Side-chain edits in a minibinder against an NRDE family protein

The target was a bacterial NRDE family protein, possibly a single domain of it.

Target sequence: MCLVVYLAADRPLPLIPWNEHARGFHVTELTREKDEAVRGQFSKPYVYHAGSHSICGCGFNYGQYPNAEDDPEELALKSKTLNDRSEYLAGALEDGGTIELFACWEGDQAAAVEHRRAIVPDSIRLDGFGFRGKELTVVRHSAG

Starting binder, 69 residues: HPVLDYLRKNGISPEDDAKYLLHRAMMKGRPLSPEQQEIMRALLREMRRNPRYSQAVIDEIEEVFRRYQ

Computed backbone of the complex, before any changes:
């Protein structure tokens, strides 16, 4: 069971390839046939997979389960992943505008959106922040 | 009952919680602890009571749960 997180933007964004020797946050092009169905969830043309140190989006969910059994190395990788994700999103929003994120359990790429929210970039750093399945999240700076 | 209080207090979907617990068991290659198994049973009970959850989703979660008990 894997949660998959997709990211959509109005302009091309920099890719960050997966590196098995330095596991971390990565942003890659869509390569699987099932990924193409997710494009309909977004209002934006540039769509990417956004992955964690554990490859899928399950690694992004922070503090939701009381029996975390991760060793210190895994916890450090998770902390760095969450920080790198926050820096990536801040950079992508530097010139204004919005980013869309869609999270789903594998197989639900074309499923109807069940949850919608809008957040500011700093909200992703909050303790307990996580993605729900079939959730569309819009990231934007506060209106100035 | 503590799990049910946690779910209500935090607004967490029982489907998402169940799938996250199973994901962690799969990644560790280890059975769920007795406490985690009680959490899974409470989550499945909550899902069965809510007609929004299809039998297919419940069956998928139950099948994986059996493998990690």
């Amino acid at each position: 069971m894997c949660l998959v997180v997709y990211l959509a933007a109005d302009r091309p964004l920099p890719l960050i390839p997966w590196n098995e020797h330095a596991r971390g946050f990565h942003v890659t092009e869509l390569t699987r046939e099932k990924d193409e169905a997710v494009r309909g969830q977004f209002s934006k043309p540039y769509v990417y997979h956004a992955g964690s140190h554990s490859i899928c989006g399950c690694g992004f969910n922070y503090g939701q389960y009381p029996n975390a059994e991760d060793d210190p190395e895994e916890l450090a990788l998770k902390s760095k992943t969450l920080n790198d994700r926050s820096e990536y999103l801040a950079g992508a929003l530097e010139d204004g505008g919005t980013i869309e994120l869609f999270a789903c359990w594998e197989g639900d790429q074309a499923a109807a959106v069940e949850h919608r929210r809008a957040i500011v970039p700093d909200s992703i750093r909050l303790d307990g922040f996580g993605f729900r399945g079939k959730e569309l999240t819009v990231v934007r700076h506060s209106a100035g | 009952h503590p799990v049910l209080d946690y779910l209500r207090k935090n607004g967490i979907s029982p489907e998402d919680d169940a799938k996250y617990l199973l994901h962690r068991a799969m990644m560790k290659g280890r059975p769920l602890s007795p406490e985690q198994q009680e959490i899974m049973r409470a989550l499945l009970r909550e899902m069965r009571r809510n007609p929004r959850y299809s039998q297919a989703v419940i069956d998928e979660i139950e099948e994986v749960f059996r493998r990690y008990q």

The site consisted mostly of loops and included the target's N-terminal Met1, Cys58, the stretch from Asn61 to Glu69, the strand residue Trp105, and Arg132. The starting binder met it chiefly through helix 2. All structures and binding effects described here were computed, not observed. Each step edited the best design so far, called the baseline, and was compared with it.

Step 1. Once aspartate was put in place of Tyr6 and lysine in place of Asp16, the binder was predicted to grip the target far more loosely than the baseline did. Tyr6, in helix 1, had only grazed target Gln64. Asp16, in helix 2, had hydrogen-bonded to target Trp105 and the Gly133 backbone while resting against Arg132. The variant could not be placed reliably. A positive charge beside that arginine was a plausible cause, although the edits were not separated.

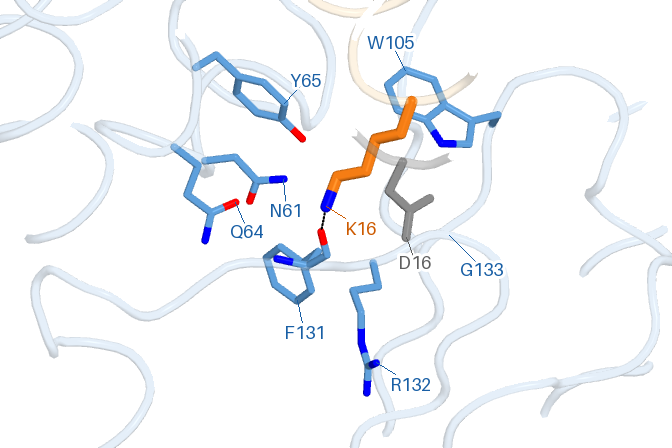
Lysine in place of Asp16 near target Trp105, Arg132 and Gly133, with the old side chain gray, the new one orange and target residues blue. Throughout, dashed lines are the polar contacts of just the one model drawn; the text counts only contacts that most of the models share.

Step 2. With methionine in place of Asp16 and glutamate in place of His23, both in helix 2, predicted binding came out much weaker. No dependable bound arrangement emerged. Methionine lacked the carboxylate that had accepted a hydrogen bond from target Trp105. Glutamate removed a ring that had lain against target Cys58 and hydrogen-bonded to the Met1 backbone. Either change could have been responsible.

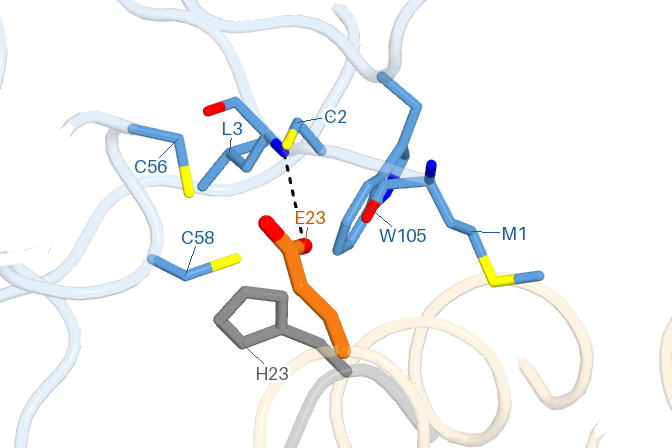
Glutamate in place of His23, with target Met1, Cys56 and Cys58.

Step 3. With alanine in place of Glu35 in helix 3 and glutamate in place of Ile61 in helix 4, the modelled complex was less stable. The old residues had brushed target Asn67 and Met1, respectively, and neither replacement kept a lasting contact. Binder Ile12 gained contacts, but binder Leu22 and Glu60 lost theirs with target Met1. The new charge may have disturbed the hydrophobic surface around that methionine.

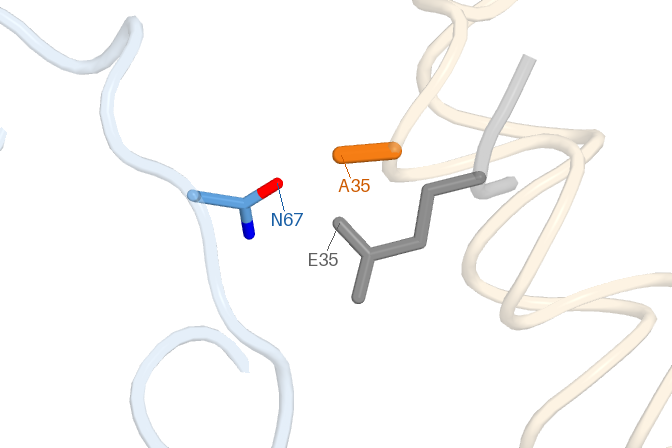
Alanine in place of Glu35, with target Asn67.

Step 4. Once glutamine stood in place of the loop residue Arg52, the binder was expected to hold the target about as tightly as the baseline did. The salt bridge to target Glu114 disappeared and nothing replaced it, suggesting that this ion pair contributed little. The edit was not kept.

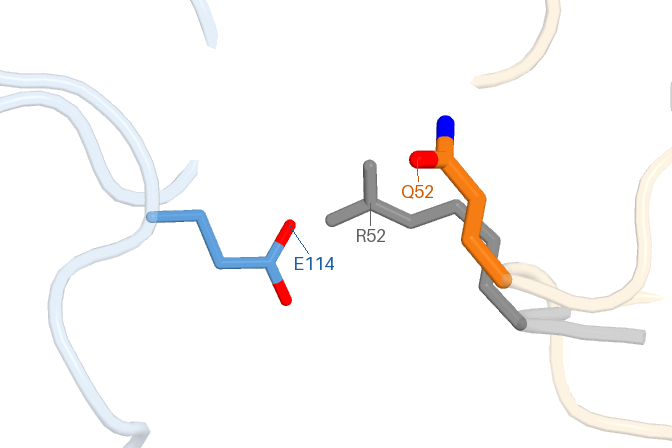
Glutamine in place of Arg52, with target Glu114.

Step 5. With tyrosine in place of Asp16 and tryptophan in place of Lys19, computed binding came out far weaker. Lys19, in helix 2, had lain against target Met1 and Trp105, close to the hydrogen bonds of Asp16. The variant's position on the target was uncertain. Two bulky rings may have crowded this patch, in addition to removing the aspartate.

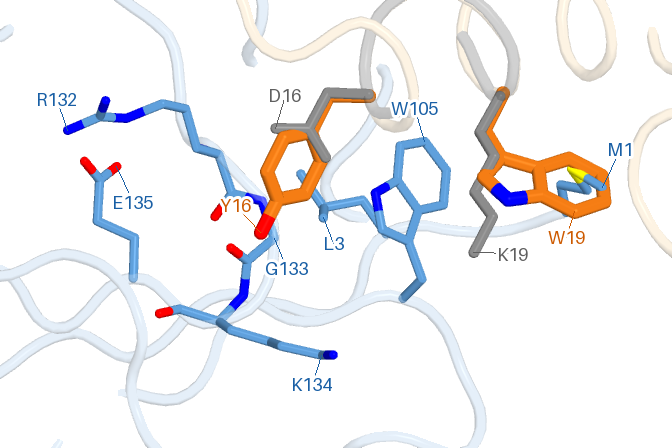
Tyrosine in place of Asp16 and tryptophan in place of Lys19, laid onto the earlier design's pose, with target Met1, Trp105 and Arg132.

Step 6. Following the introduction of phenylalanine in place of Ile61, the complex was predicted to be less stable. The ring did not maintain isoleucine's light contact with target Met1, and binder Glu60 and Val64 also lost touch with that residue, despite gains elsewhere. Together with step 3, this suggested that a compact aliphatic side chain seated helix 4 better than a ring or a charge.

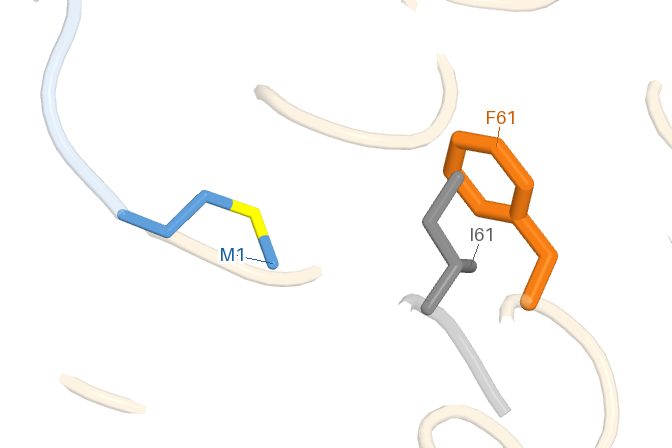
Phenylalanine in place of Ile61, with target Met1.

Step 7. Once valine was put in place of Lys19 and tryptophan in place of Met26, the predicted grip was much looser. Both original helix 2 residues had leaned on target Met1, and Lys19 also on Trp105. The variant had no trustworthy placement. Long, flexible side chains may have fitted here better than a short branched one or a rigid ring, but neither edit was tested alone.

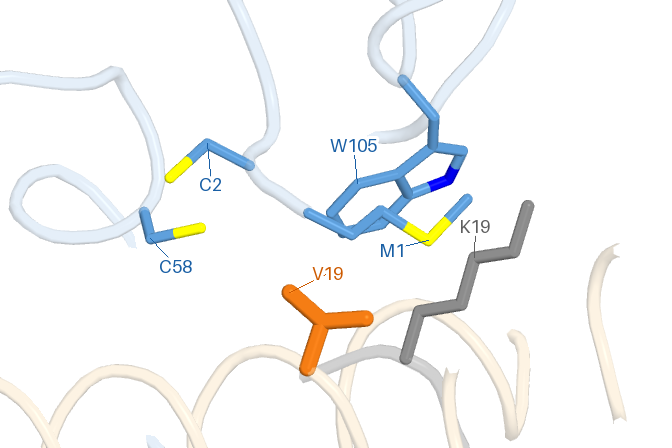
Valine in place of Lys19, with target Met1 and Trp105.

Step 8. With leucine in place of Met40 in helix 3, predicted binding came out stronger than for the baseline. Neither side chain had a persistent target contact, and the only gain was binder Asp17 settling against target Tyr65. Leucine may have improved the binder's internal packing, but the contacts did not establish a cause. This design became the baseline.

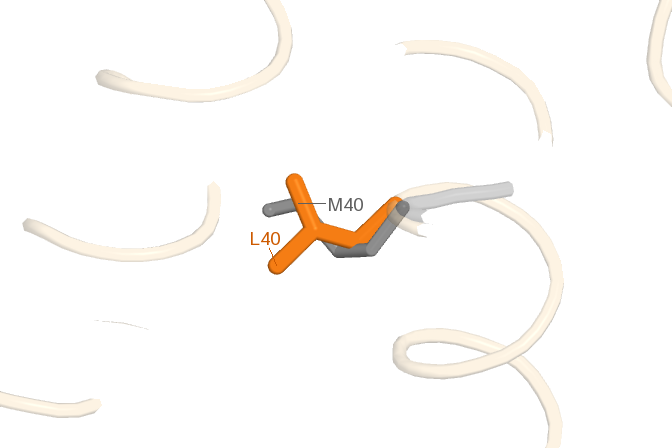
Leucine in place of Met40, with no target residue close enough to be drawn.

Step 9. With asparagine in place of Asp17 in helix 2, the modelled complex was more stable. The residue stayed against target Tyr65 but exchanged its hydrogen bond to that tyrosine for one to target Asn67. Binder Leu21 gained contact with target Ala68, while binder Tyr20 lost its hydrogen bond to target Asn61. A neutral amide, able to donate as well as accept hydrogen bonds, probably suited this acid-rich loop better. The edit was carried forward.

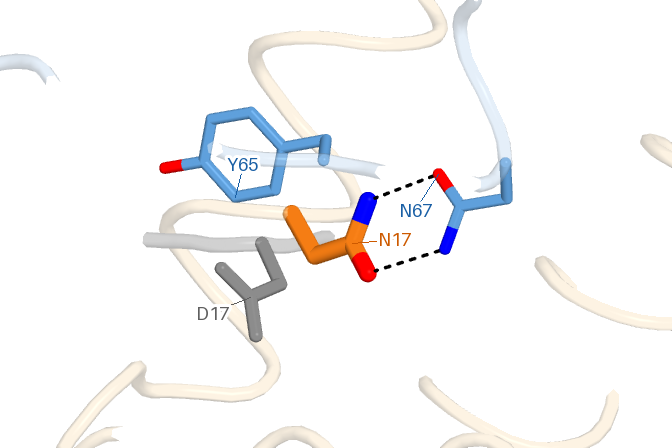
Asparagine in place of Asp17, with target Tyr65 and Asn67.

Step 10. Once glutamate stood in place of Arg41 in helix 3, the binder was predicted to grip about as tightly as the baseline did. Neither residue engaged the target consistently, which probably explained why a charge reversal was tolerated. The baseline was unchanged.

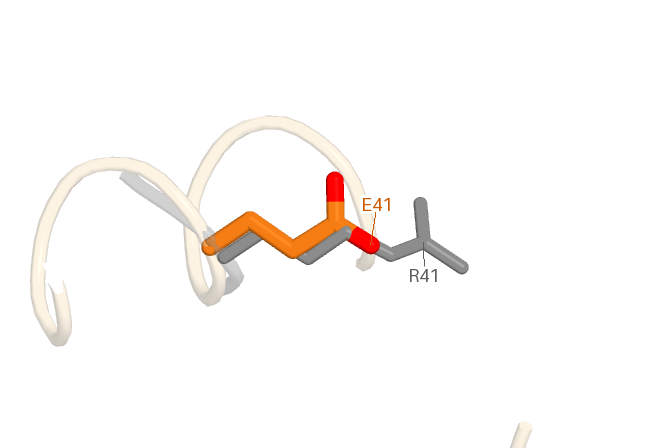
Glutamate in place of Arg41, with no target residue close enough to be drawn.

Step 11. With phenylalanine in place of His23, computed binding came out about equal to the baseline. The hydrogen bond to the backbone of target Met1 was lost, but the new ring lay against both Cys56 and Cys58 of the target. Added nonpolar contact apparently offset the polar loss. Histidine was retained.

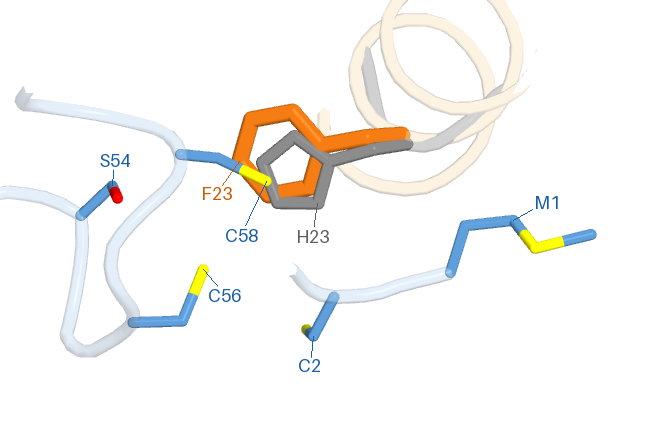
Phenylalanine in place of His23, with target Met1, Cys56 and Cys58.

Step 12. With arginine in place of Tyr20 and glutamate in place of Leu21, both in helix 2, the complex was predicted to be far less stable. Tyr20 had nestled among target Cys58, Asn61, Tyr65 and Ala68 and hydrogen-bonded to Lys78. Arginine instead met target Asn61, Trp105 and the Phe131 backbone. Glutamate traded leucine's packing against target Asn67 and Ala68 for a hydrogen bond to Asn67. Binder Tyr6, Ile12 and Asn17 lost packing with target Pro66 or Tyr65, suggesting that the paired charges had unseated this loop.

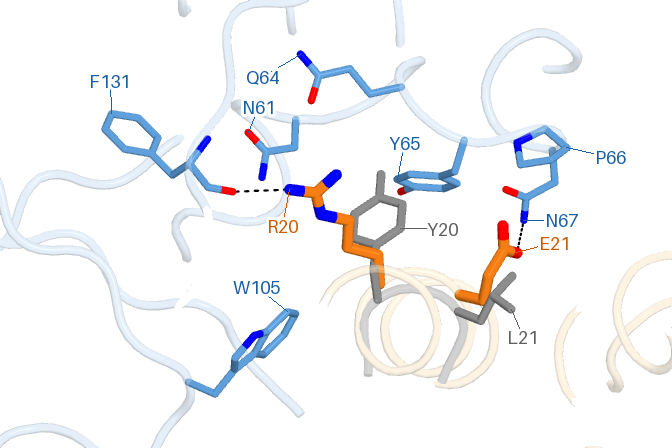
Arginine in place of Tyr20 and glutamate in place of Leu21, with target Asn61, Tyr65, Asn67 and Trp105.

Step 13. Once glutamate was put in place of the loop residue Gly11 and isoleucine in place of Leu22 in helix 2, the expected grip was about the same as the baseline's. Glutamate kept the backbone hydrogen bond to target Arg132 and added a salt bridge to it. Isoleucine still touched target Met1, but binder Met26 and Val64 no longer did, and binder Leu21 left target Ala68. Gains and losses may have cancelled, and neither edit was kept.

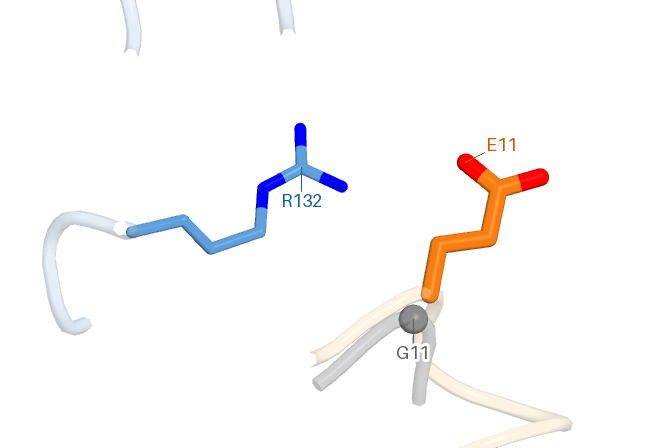
Glutamate in place of Gly11, with target Arg132.

Step 14. With aspartate in place of Gly11 and asparagine in place of Gln36 in helix 3, predicted binding came out stronger. Aspartate also added a salt bridge to target Arg132 while preserving the backbone bond. The shorter amide at position 36 kept its hydrogen bond to the target's Asn67 backbone and added bonds to the Asn67 side chain and Glu69. Binder Val3, Leu7 and Lys28 gained contacts with target Asn67, Tyr65 and Asp71, respectively, although binder Leu21 lost target Ala68. The richer polar network plausibly helped, but credit could not be divided. Both edits entered the baseline.

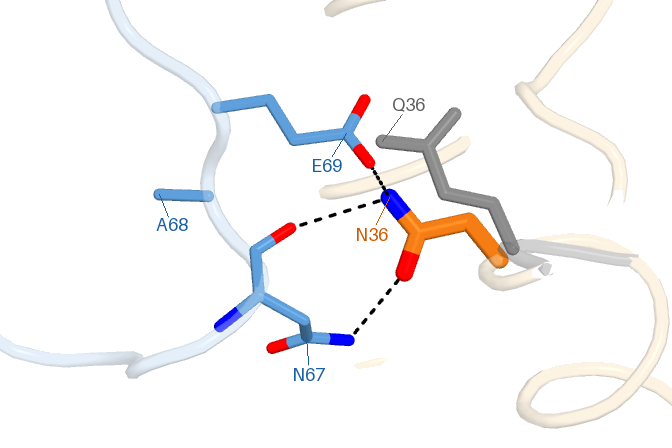
Asparagine in place of Gln36, with target Asn67, Ala68 and Glu69.

Step 15. With serine in place of Tyr20, the modelled complex was about equally stable. Of tyrosine's extensive packing and its hydrogen bonds to target Asp70 and Lys78, only contact with target Tyr65 remained. Binder His23 and Arg24 newly engaged target Tyr62, so the loop may have compensated by rearranging around the smaller residue. Tyrosine was retained.

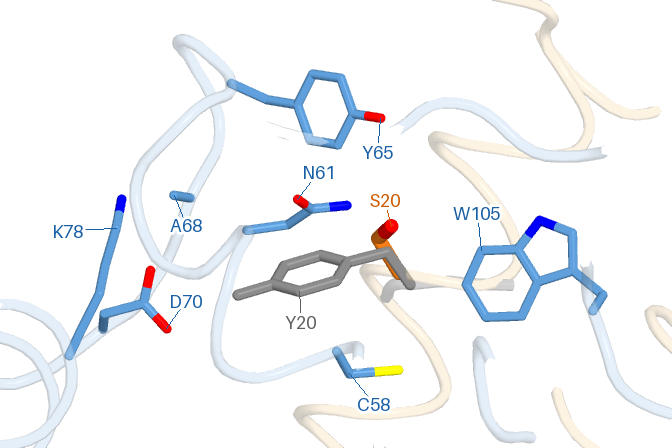
Serine in place of Tyr20, with target Cys58, Tyr65, Asp70 and Lys78.

Step 16. Once arginine alone stood in place of Tyr20, the binder was predicted to grip more loosely than the baseline did. It lay against target Tyr62 and Tyr65 and formed a salt bridge with Asp70, but gave up contact with Cys58, Asn61, Ala68 and Lys78. Binder Leu7 also lost target Tyr65. Because serine had been tolerated, accommodating a long, positive side chain seemed a likelier problem than losing the ring.

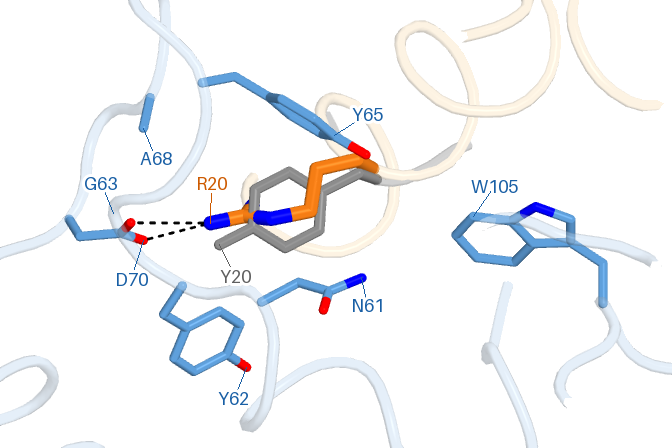
Arginine in place of Tyr20, with target Tyr62, Tyr65 and Asp70.

Step 17. With tyrosine in place of Arg52, computed binding came out weaker. A hydrogen bond and packing against target Glu114 replaced the salt bridge. Binder Val3 and Asn17 lost target Asn67 and binder Leu7 lost target Tyr65, while binder Tyr20 and Arg24 gained target Tyr62. Glutamine had removed the same bridge without a predicted cost, so the ring may instead have shifted the binder's seating.

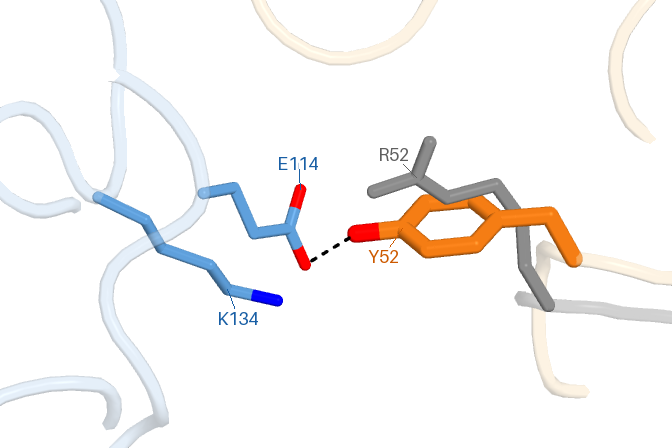
Tyrosine in place of Arg52, with target Glu114 and Lys134.

Step 18. With methionine in place of Tyr6, the complex was predicted to be less stable. Methionine still rested on target Pro66 but did not reproduce tyrosine's hydrogen bond to the target's Gln64 backbone. Binder Val3 and Leu7 lost their packing, and binder Asp11 lost its backbone bond to target Arg132. The tyrosine therefore appeared to help position helix 1 and the following loop.

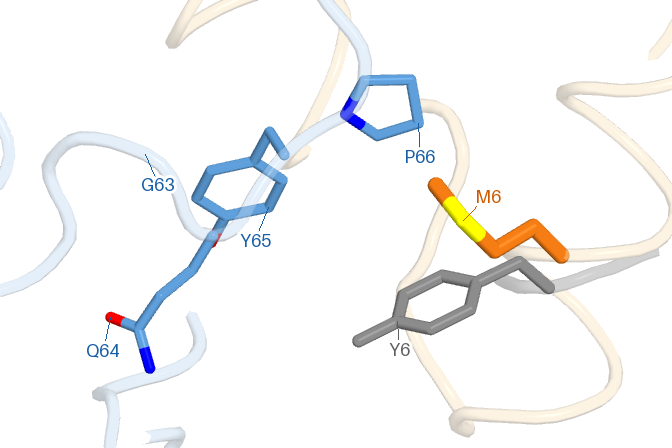
Methionine in place of Tyr6, with target Gln64, Tyr65 and Pro66.

The best design was that of step 14, with aspartate in place of Gly11, asparagine in place of both Asp17 and Gln36, and leucine in place of Met40. It was predicted to bind far more strongly than the starting design, and its interface was modelled with confidence.

Final sequence: HPVLDYLRKNDISPEDNAKYLLHRAMMKGRPLSPENQEILRALLREMRRNPRYSQAVIDEIEEVFRRYQ

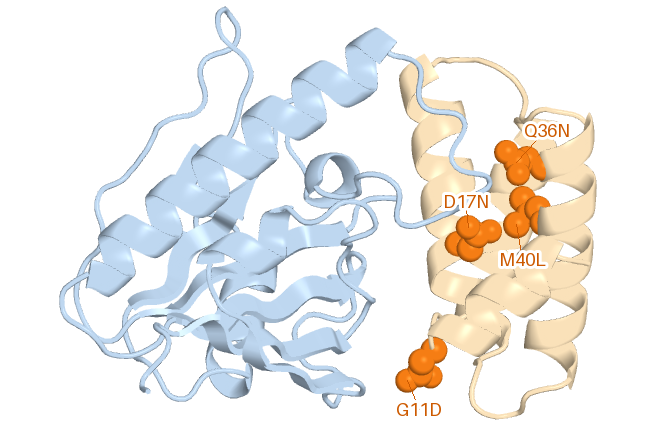
The whole final complex, with the target pale blue, the binder pale orange and the side chains that differ from the start as orange spheres.

Overall, the predictions favored an interface carried by binder helix 2. They favored keeping Asp16 against target Trp105, Arg132 and Gly133, and the long chain of Lys19 against target Met1 and Trp105. Every variant altering either was predicted to bind far more weakly, though each carried a second edit. Target Met1 was best served by aliphatic neighbors such as binder Leu22, Ile61 and Val64. Binder position 23 accepted either histidine or phenylalanine beside target Cys58.

Along the target loop from Gln64 to Asp71, the predictions favored tyrosine at binder position 6, asparagine at 17, and tyrosine or serine at 20. Asparagine at 36 and aspartate at 11, the latter facing target Arg132, were favored as a pair, and leucine was preferred at 40 without touching the target. They disfavored arginine at 20, especially with glutamate at 21, as well as methionine at 6, aromatic bulk at 52 or 61, and probably a charge at 61. A new salt bridge or a longer set of contacts did not by itself ensure stronger predicted binding.